# Nanobody replacements against a DUF5655 domain-containing protein

A lysine stood out at this site on the DUF5655 domain-containing protein from Methanosphaera, a charged residue among the isoleucines and tyrosine of the strands. Helices and an acidic loop made up the rest of the surface.

Target sequence: MTYGDKSIVEIIGDDEYPLCEMFNKLISRIDSKTSNVVKQINDDEIIYSNRNMEFAKIIPEEDHVKVIVEVPYDRIIDLSGRCSVEKFAGYNETDLVSFNITNQMDMQYAVSMYDQAYTYVKRLKL

Starting nanobody: EVQLVESGGGLVQAGGSLRLSCVASGITLENVVLAWYRQPPGNERDWVATIASDRTSYADSVKGRFTVSRDNAKNTLYLQMNSLEPEDTATYYCWDFDASIWGQGTLVTVSS

Backbone model:
């Protein structure tokens, strides 16, 4: 699943990962934007949650960095149209919206989708 | 309280060298994923290098010229910068990937 079946920690320091620079930049960009978000670094994915509700995941794969956000797709703006949507598969019956980024020009799209999912989750009543 | 403090910046002529330090307090840097970023005047922060365990990765623009390292006994991250160019002028920040925290930065100015 991940690049070379390596852990997140192994990949972020791996000069041979073709997308290493993009992966490093994406994570730092996302980390700089949020308060009240918990980041969990598992072996094969990075998970972002607010008040114990997961809303985003990042997975460094062979040919792309996969991003998964949990948001009702009808409630977001997706200008690229390249998402795969799994209805009601997310936490609290959100949709799982997944897409792949392959270059640094895609970074703003990923940040936008992250921001929209975060905006949705932080406004939920518990 | 967790803090990262960068130092070692200054004015240097093109072709010169500097070593930057990032000292942590309130957190142990051993086994932590750490990175250097830089922000050129008027631009966004840009990735420079990451150290994770014994692994290191570098932006293409600095490969062969910059070396990231860690001294666990001193709880300090280093960036050795050689063959400096005017394009390396920036405020340099250390970043703790695990804790999602930034230092306050140290300015490096490379004159032609």
């Amino acid at each position: 699943m991940t690049y070379g079946d390596k852990s997140i920690v192994e990949i972020i320091g791996d000069d041979e990962y073709p997308l290493c620079e993009m992966f490093n930049k994406l994570i730092s960009r996302i980390d700089s934007k949020t308060s009240n978000v918990v980041k969990q670094i598992n072996d094969d994915e990075i998970i972002y949650s607010n008040r114990n509700m997961e809303f985003a995941k990042i997975i460094p794969e062979e040919d792309h960095v996969k991003v998964i956000v949990e948001v009702p797709y009808d409630r977001i703006i997706d200008l690229s149209g390249r998402c795969s949507v799994e209805k009601f598969a997310g936490y609290n019956e959100t949709d799982l919206v997944s897409f792949n980024i392959t270059n640094q020009m895609d970074m703003q799209y990923a940040v936008s989708m992250y921001d929209q999912a975060y905006t949705y989750v932080k406004r939920l009543k518990l | 309280e967790v803090q990262l403090v960068e130092s070692g910046g200054g004015l240097v002529q093109a072709g010169g060298s500097l070593r930057l330090s990032c000292v942590a307090s309130g957190i142990t840097l051993e086994n932590v994923v750490l990175a250097w970023y830089r922000q050129p005047p008027g631009n966004e922060r840009d990735w420079v290098a990451t150290i994770a365990s014994d692994r290191t990765s570098y932006a293409d623009s600095v490969k062969g010229r910059f070396t990231v390292s860690r001294d666990n006994a001193k709880n300090t991250l280093y960036l050795q910068m050689n063959s400096l160019e005017p394009e390396d002028t920036a405020t340099y920040y250390c970043w703790d990937f695990d804790a999602s925290i930034w230092g306050q930065g140290t300015l490096v100015t490379v004159s032609s």

All structures and changes in binding were computed, with none measured experimentally. Each step was compared with the baseline, the best design up to that point, and only replacements from an improving step were carried forward.

## Step 1: S57D and F97I

Pairing S57D in CDR2 with F97I in CDR3 gave a far poorer predicted binder. Binder S57 had hydrogen-bonded to the backbone of target I12, while F97 had nestled among target I8, I12, I27, I41 and I46. The variant could not be placed reliably, so its contacts were unknown, and neither replacement could be blamed alone.

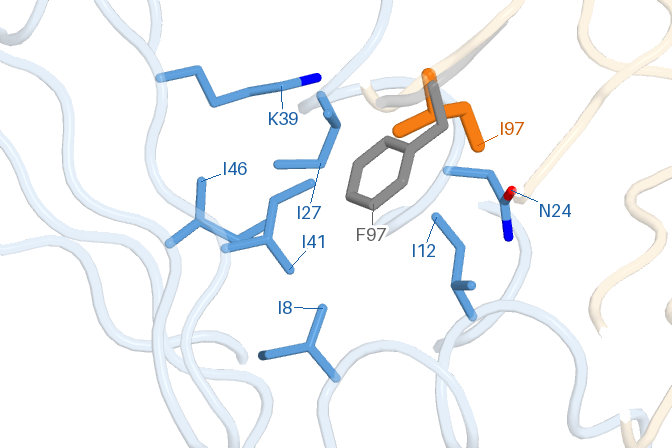
F97I laid onto the earlier pose near target I12, I27, I41 and I46, with the old side chain gray, the new one orange and target residues blue. These views use one predicted model apiece and draw its polar contacts as dashes; only those that persist from model to model count as bonds in the text.

## Step 2: S57Q

S57Q alone also made a much poorer predicted binder. The serine had lain against target G13 and D15, and no dependable binding arrangement emerged with glutamine. A longer side chain probably lacked room so near the target's backbone.

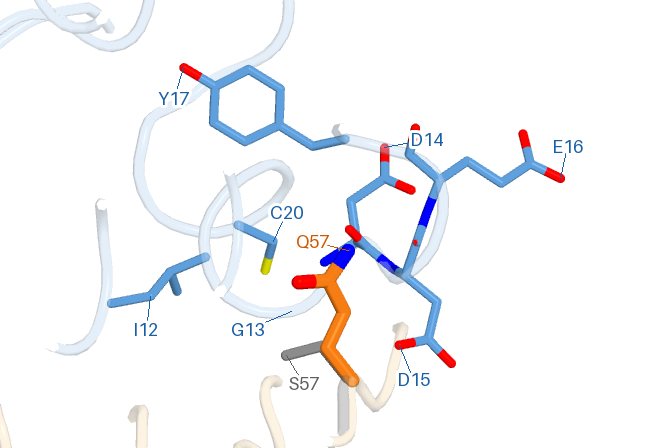
S57Q laid onto the earlier pose, with target I12, G13, D14 and D15.

## Step 3: N31T and S53L

With N31T in CDR1 and S53L in CDR2, the design was a better predicted binder, and both joined the baseline. Position 31 had no lasting target contact before or after. S53 had none either, but leucine reached target V9. That hydrophobic contact was a plausible source of the gain, although the replacements were not tested separately.

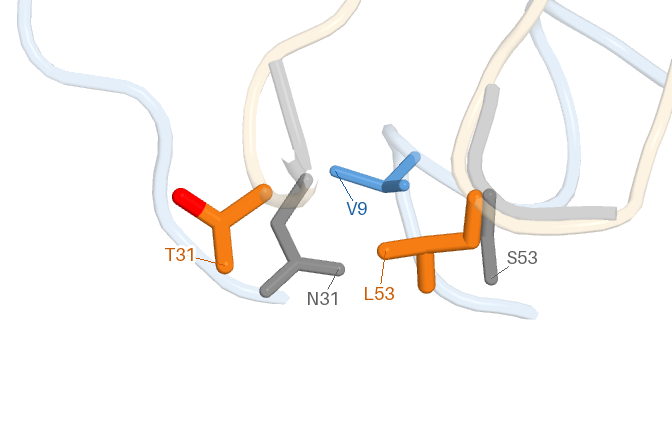
S53L and N31T, with target V9.

## Step 4: V32S

The CDR1 replacement V32S left predicted binding about the same and was not adopted. Neither valine nor serine engaged the target consistently. Binder W102 gained a hydrogen bond to the target's own S32, without evident benefit.

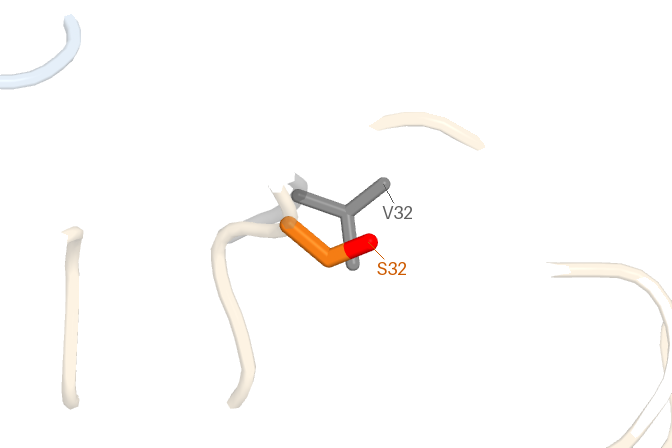
V32S, with no target residue near enough to draw.

## Step 5: D98F

D98F in CDR3 produced a better predicted binder and was carried forward. Aspartate had rested against target I41, whereas phenylalanine met both I41 and K39, and neighboring binder F97 also settled against K39. The ring probably suited the isoleucine and the lysine's hydrocarbon stem better than a carboxylate did. The gain came even though binder V33 and A52 lost contact with target V9, and binder W47 lost its hydrogen bond to target N24.

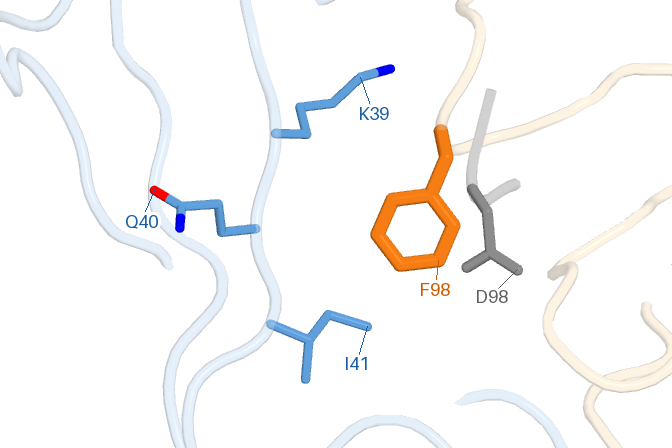
D98F, with target K39, Q40 and I41.

## Step 6: S57Y and W95H

Combining S57Y with W95H in CDR3 yielded a far poorer predicted binder. The nanobody shifted on the target, and position 57 left target I12 and G13 for E21, N24 and K25. Tryptophan had spanned target I27, S28 and D31, but histidine held only D31, with a hydrogen bond. Crowding by tyrosine and reduced coverage by histidine could both have contributed.

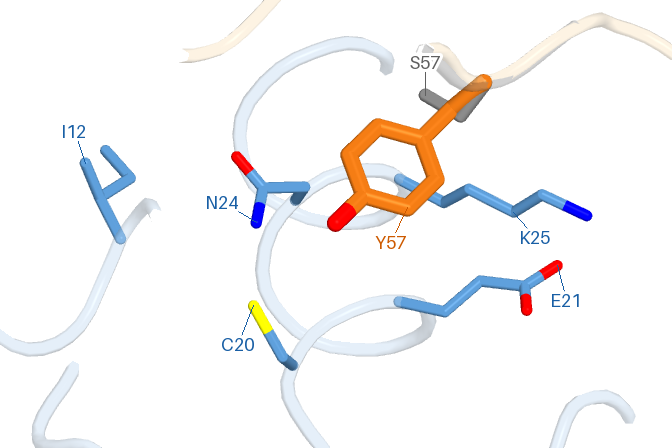
S57Y with the old binder laid onto the new pose, near target I12, E21, N24 and K25.

## Step 7: Y58W and F97D

Y58W in CDR2, together with F97D, left a much poorer predicted binder. No trustworthy placement was found for it. Binder Y58 had bonded to target D15 through its backbone, and F97 had leaned on target I27, K39, I41 and I46. Putting a charge among those isoleucines was probably costly, though Y58W may have shared responsibility.

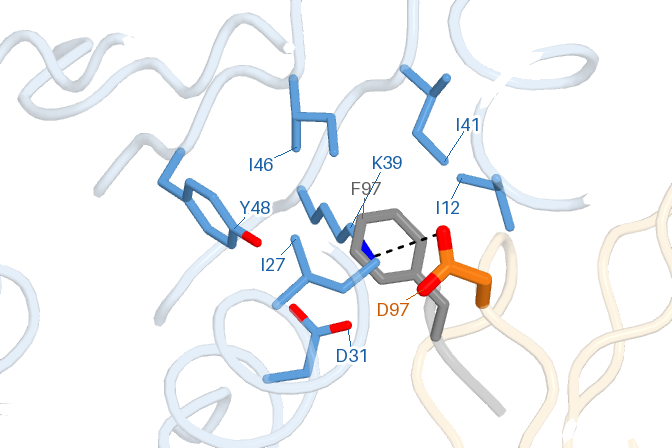
F97D, with target I27, K39, I41 and I46.

## Step 8: S100I

After S100I in CDR3, the nanobody was a poorer predicted binder. Serine had hydrogen-bonded to target D31 and K39, while isoleucine, which has no hydroxyl, only grazed target V37. Framework Y37 also lost its hydrogen bonds to target N24 and S28. The missing polar contacts likely explained the decline.

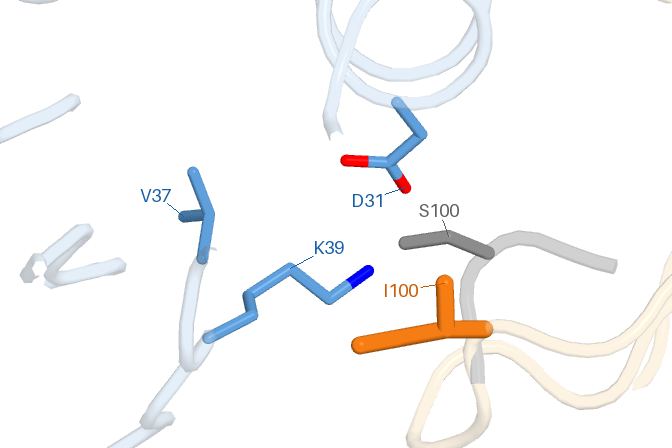
S100I, with target D31, V37 and K39.

## Step 9: S57R

S57R resulted in a far poorer predicted binder. Serine's close fit against target I12 and G13 gave way to a complex too uncertain to interpret. Arginine might seem a match for nearby target D14 and D15, but as with glutamine, its size apparently counted against it.

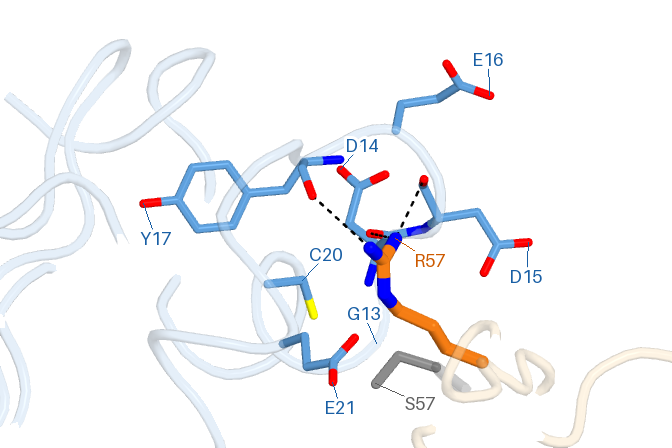
S57R, with target G13, D14, D15 and E16.

## Step 10: F97V

The F97V variant was a poorer predicted binder than the baseline. Valine kept the backbone hydrogen bond to target K39 but gave up the ring's packing against I27, K39, I41 and I46. Hydrophobic character alone seemed insufficient without the reach of phenylalanine.

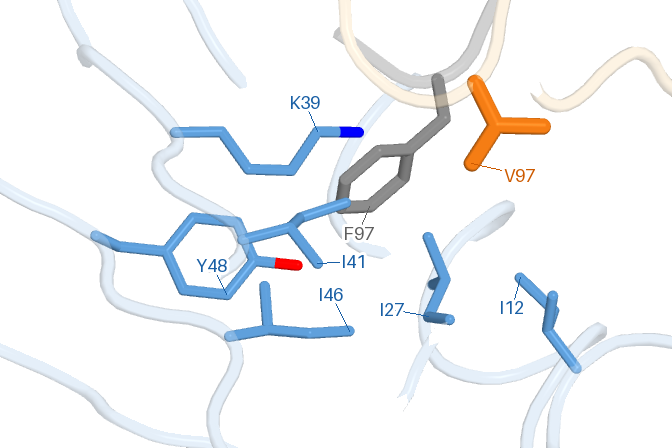
F97V, with target I27, K39, I41 and I46.

## Step 11: W95S

W95S made the design a poorer predicted binder. The broad indole had covered target I27, S28 and D31, whereas serine held no persistent contact. Binder Y37 again lost its hydrogen bonds to target N24 and S28, suggesting that tryptophan helped seat the nanobody along this helix.

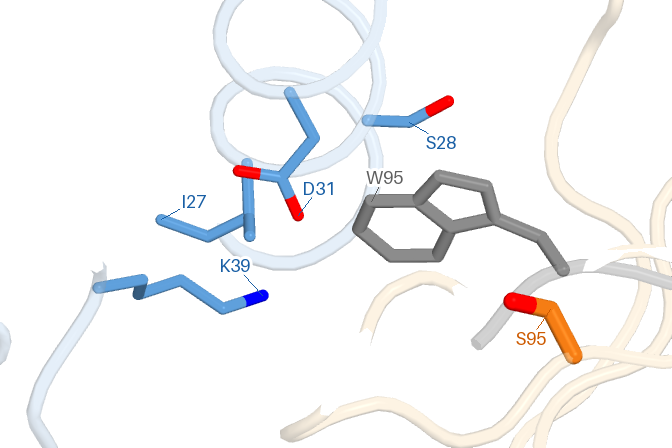
W95S, with target I27, S28, D31 and K39.

## Step 12: S100H

S100H led to a far poorer predicted binder. Histidine lay against target D31 but reproduced neither of serine's hydrogen bonds to D31 and K39, and binder W102 came away from target S28. Taken with S100I, this pointed to a need for a small hydroxyl-bearing residue. The contacts did not clearly explain why histidine cost more than isoleucine.

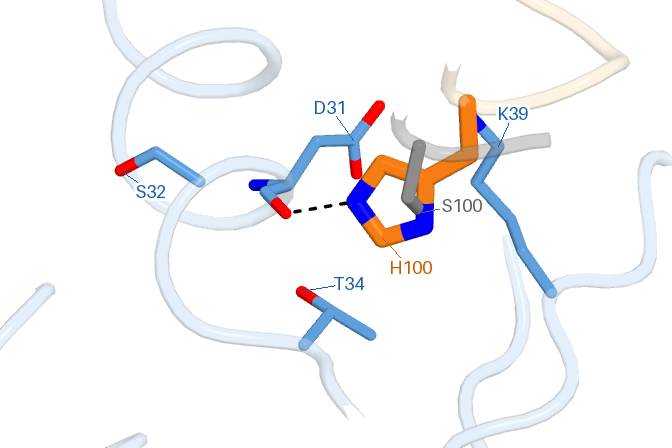
S100H, with target D31, S32, T34 and K39.

## Step 13: T50V

The CDR2 replacement T50V gave a poorer predicted binder. Threonine had touched target I12 and hydrogen-bonded to N24, while valine merely brushed I12, G13 and N24. Binder S57 and Y58 also lost their hydrogen bonds to target I12 and D15, respectively. Because valine has nearly the same shape as threonine, the missing hydroxyl was the likely cause.

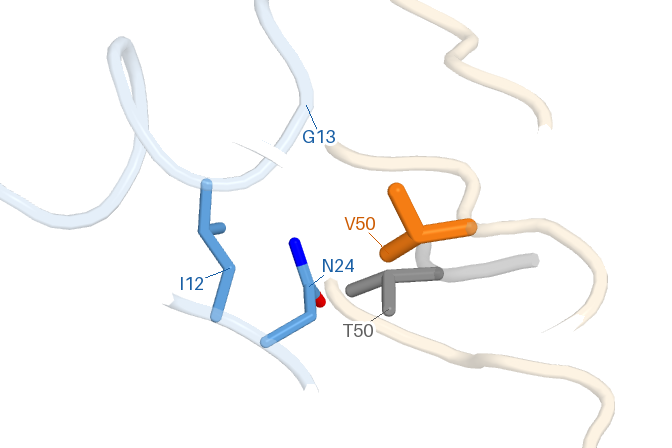
T50V, with target I12, G13 and N24.

## Step 14: A59L

With A59L in CDR2, the nanobody became a much poorer predicted binder. Alanine had only skimmed target E21, and leucine pressed against it. Elsewhere, binder K63 lost its packing with target D15, as did binder W95 with target I27. Nonpolar bulk beside a carboxylate may have disturbed the wider fit despite adding local contact.

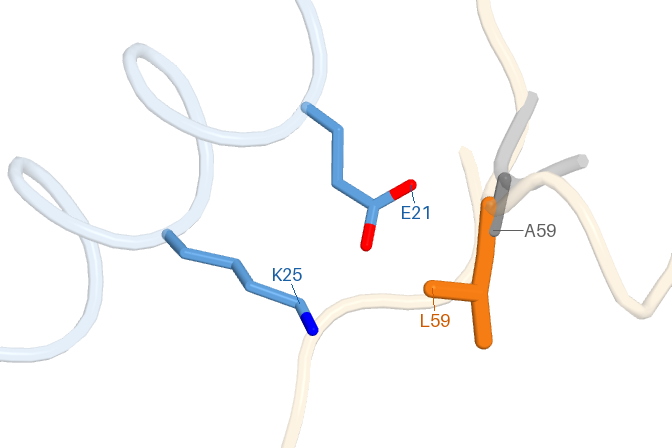
A59L, with target E21 and K25.

## Step 15: S57P and F98Y

S57P and F98Y together gave a comparable predicted binder, so the baseline stood. Proline lost serine's hydrogen bond to target I12 but fitted against G13, D15 and C20. Tyrosine kept target I41 and exchanged K39 for V9, while binder R55 moved its salt bridging from target E10 to D14 and D15. Compactness may therefore have mattered more at position 57 than the hydrogen bond, although the replacements could have offset each other.

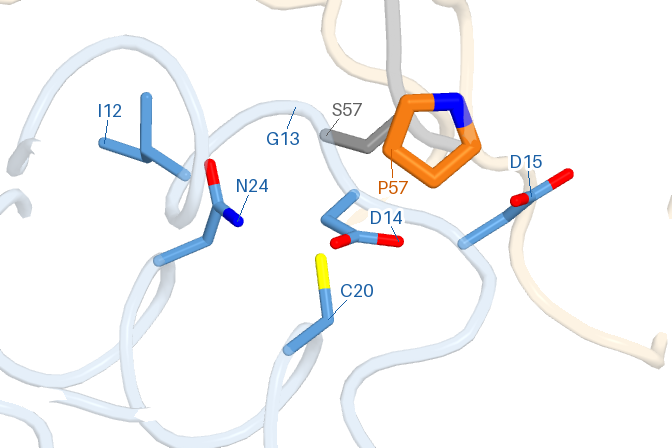
S57P, with target I12, G13, D15 and C20.

## Step 16: V32S

Tried on the baseline that now contained F98, V32S made a better predicted binder and was kept. Position 32 again had no stable target contact with either side chain, and binder V33 lost its contact with target I12. These contacts did not explain the gain. The contrast with step 4 suggested that the effect depended on the surrounding sequence.

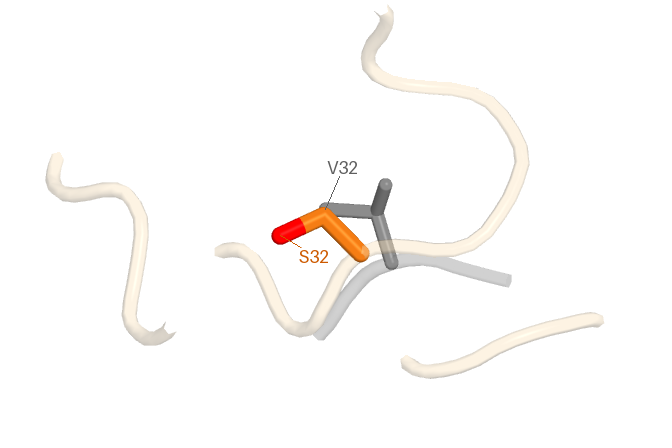
V32S, with no target residue within drawing distance.

## The design with N31T, V32S, S53L and D98F

The best design overall came from step 16 and carried N31T, V32S, S53L and D98F. It was a far better predicted binder than the starting nanobody, and its interface was modelled with confidence.

Final nanobody: EVQLVESGGGLVQAGGSLRLSCVASGITLETSVLAWYRQPPGNERDWVATIALDRTSYADSVKGRFTVSRDNAKNTLYLQMNSLEPEDTATYYCWDFFASIWGQGTLVTVSS

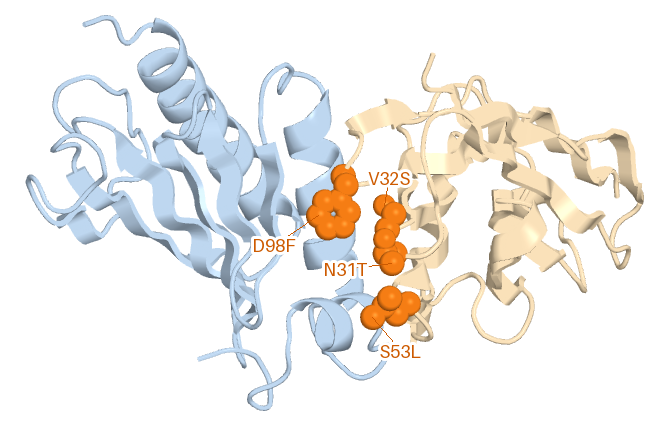
The whole final complex, with the target pale blue, the binder pale orange and side chains that differ from the start as orange spheres.

## What this target wanted from a binder

The predictions favored large aromatic side chains in CDR3: W95 across target I27, S28 and D31, F97 against I27, K39 and I41, and F98 on I41. Alongside them, they favored small hydroxyl-bearing residues, with binder S100 bonding to target D31 and K39, and binder T50 to target N24. Binder position 57 appeared to need a compact residue beside target G13. Leucine at binder position 53 covered target V9, though its benefit was seen only together with N31T.

The nanobody framework also carried part of the modelled interface, with Y37, W47 and W102 along the target helix from E21 to S28 and binder D46 paired with target K25. In CDR2, R55 paired with target E10. None of these positions was varied.

The predictions argued against long or bulky side chains at binder positions 57, 59 and 100, against shrinking W95 or F97, and against removing the hydroxyl of T50.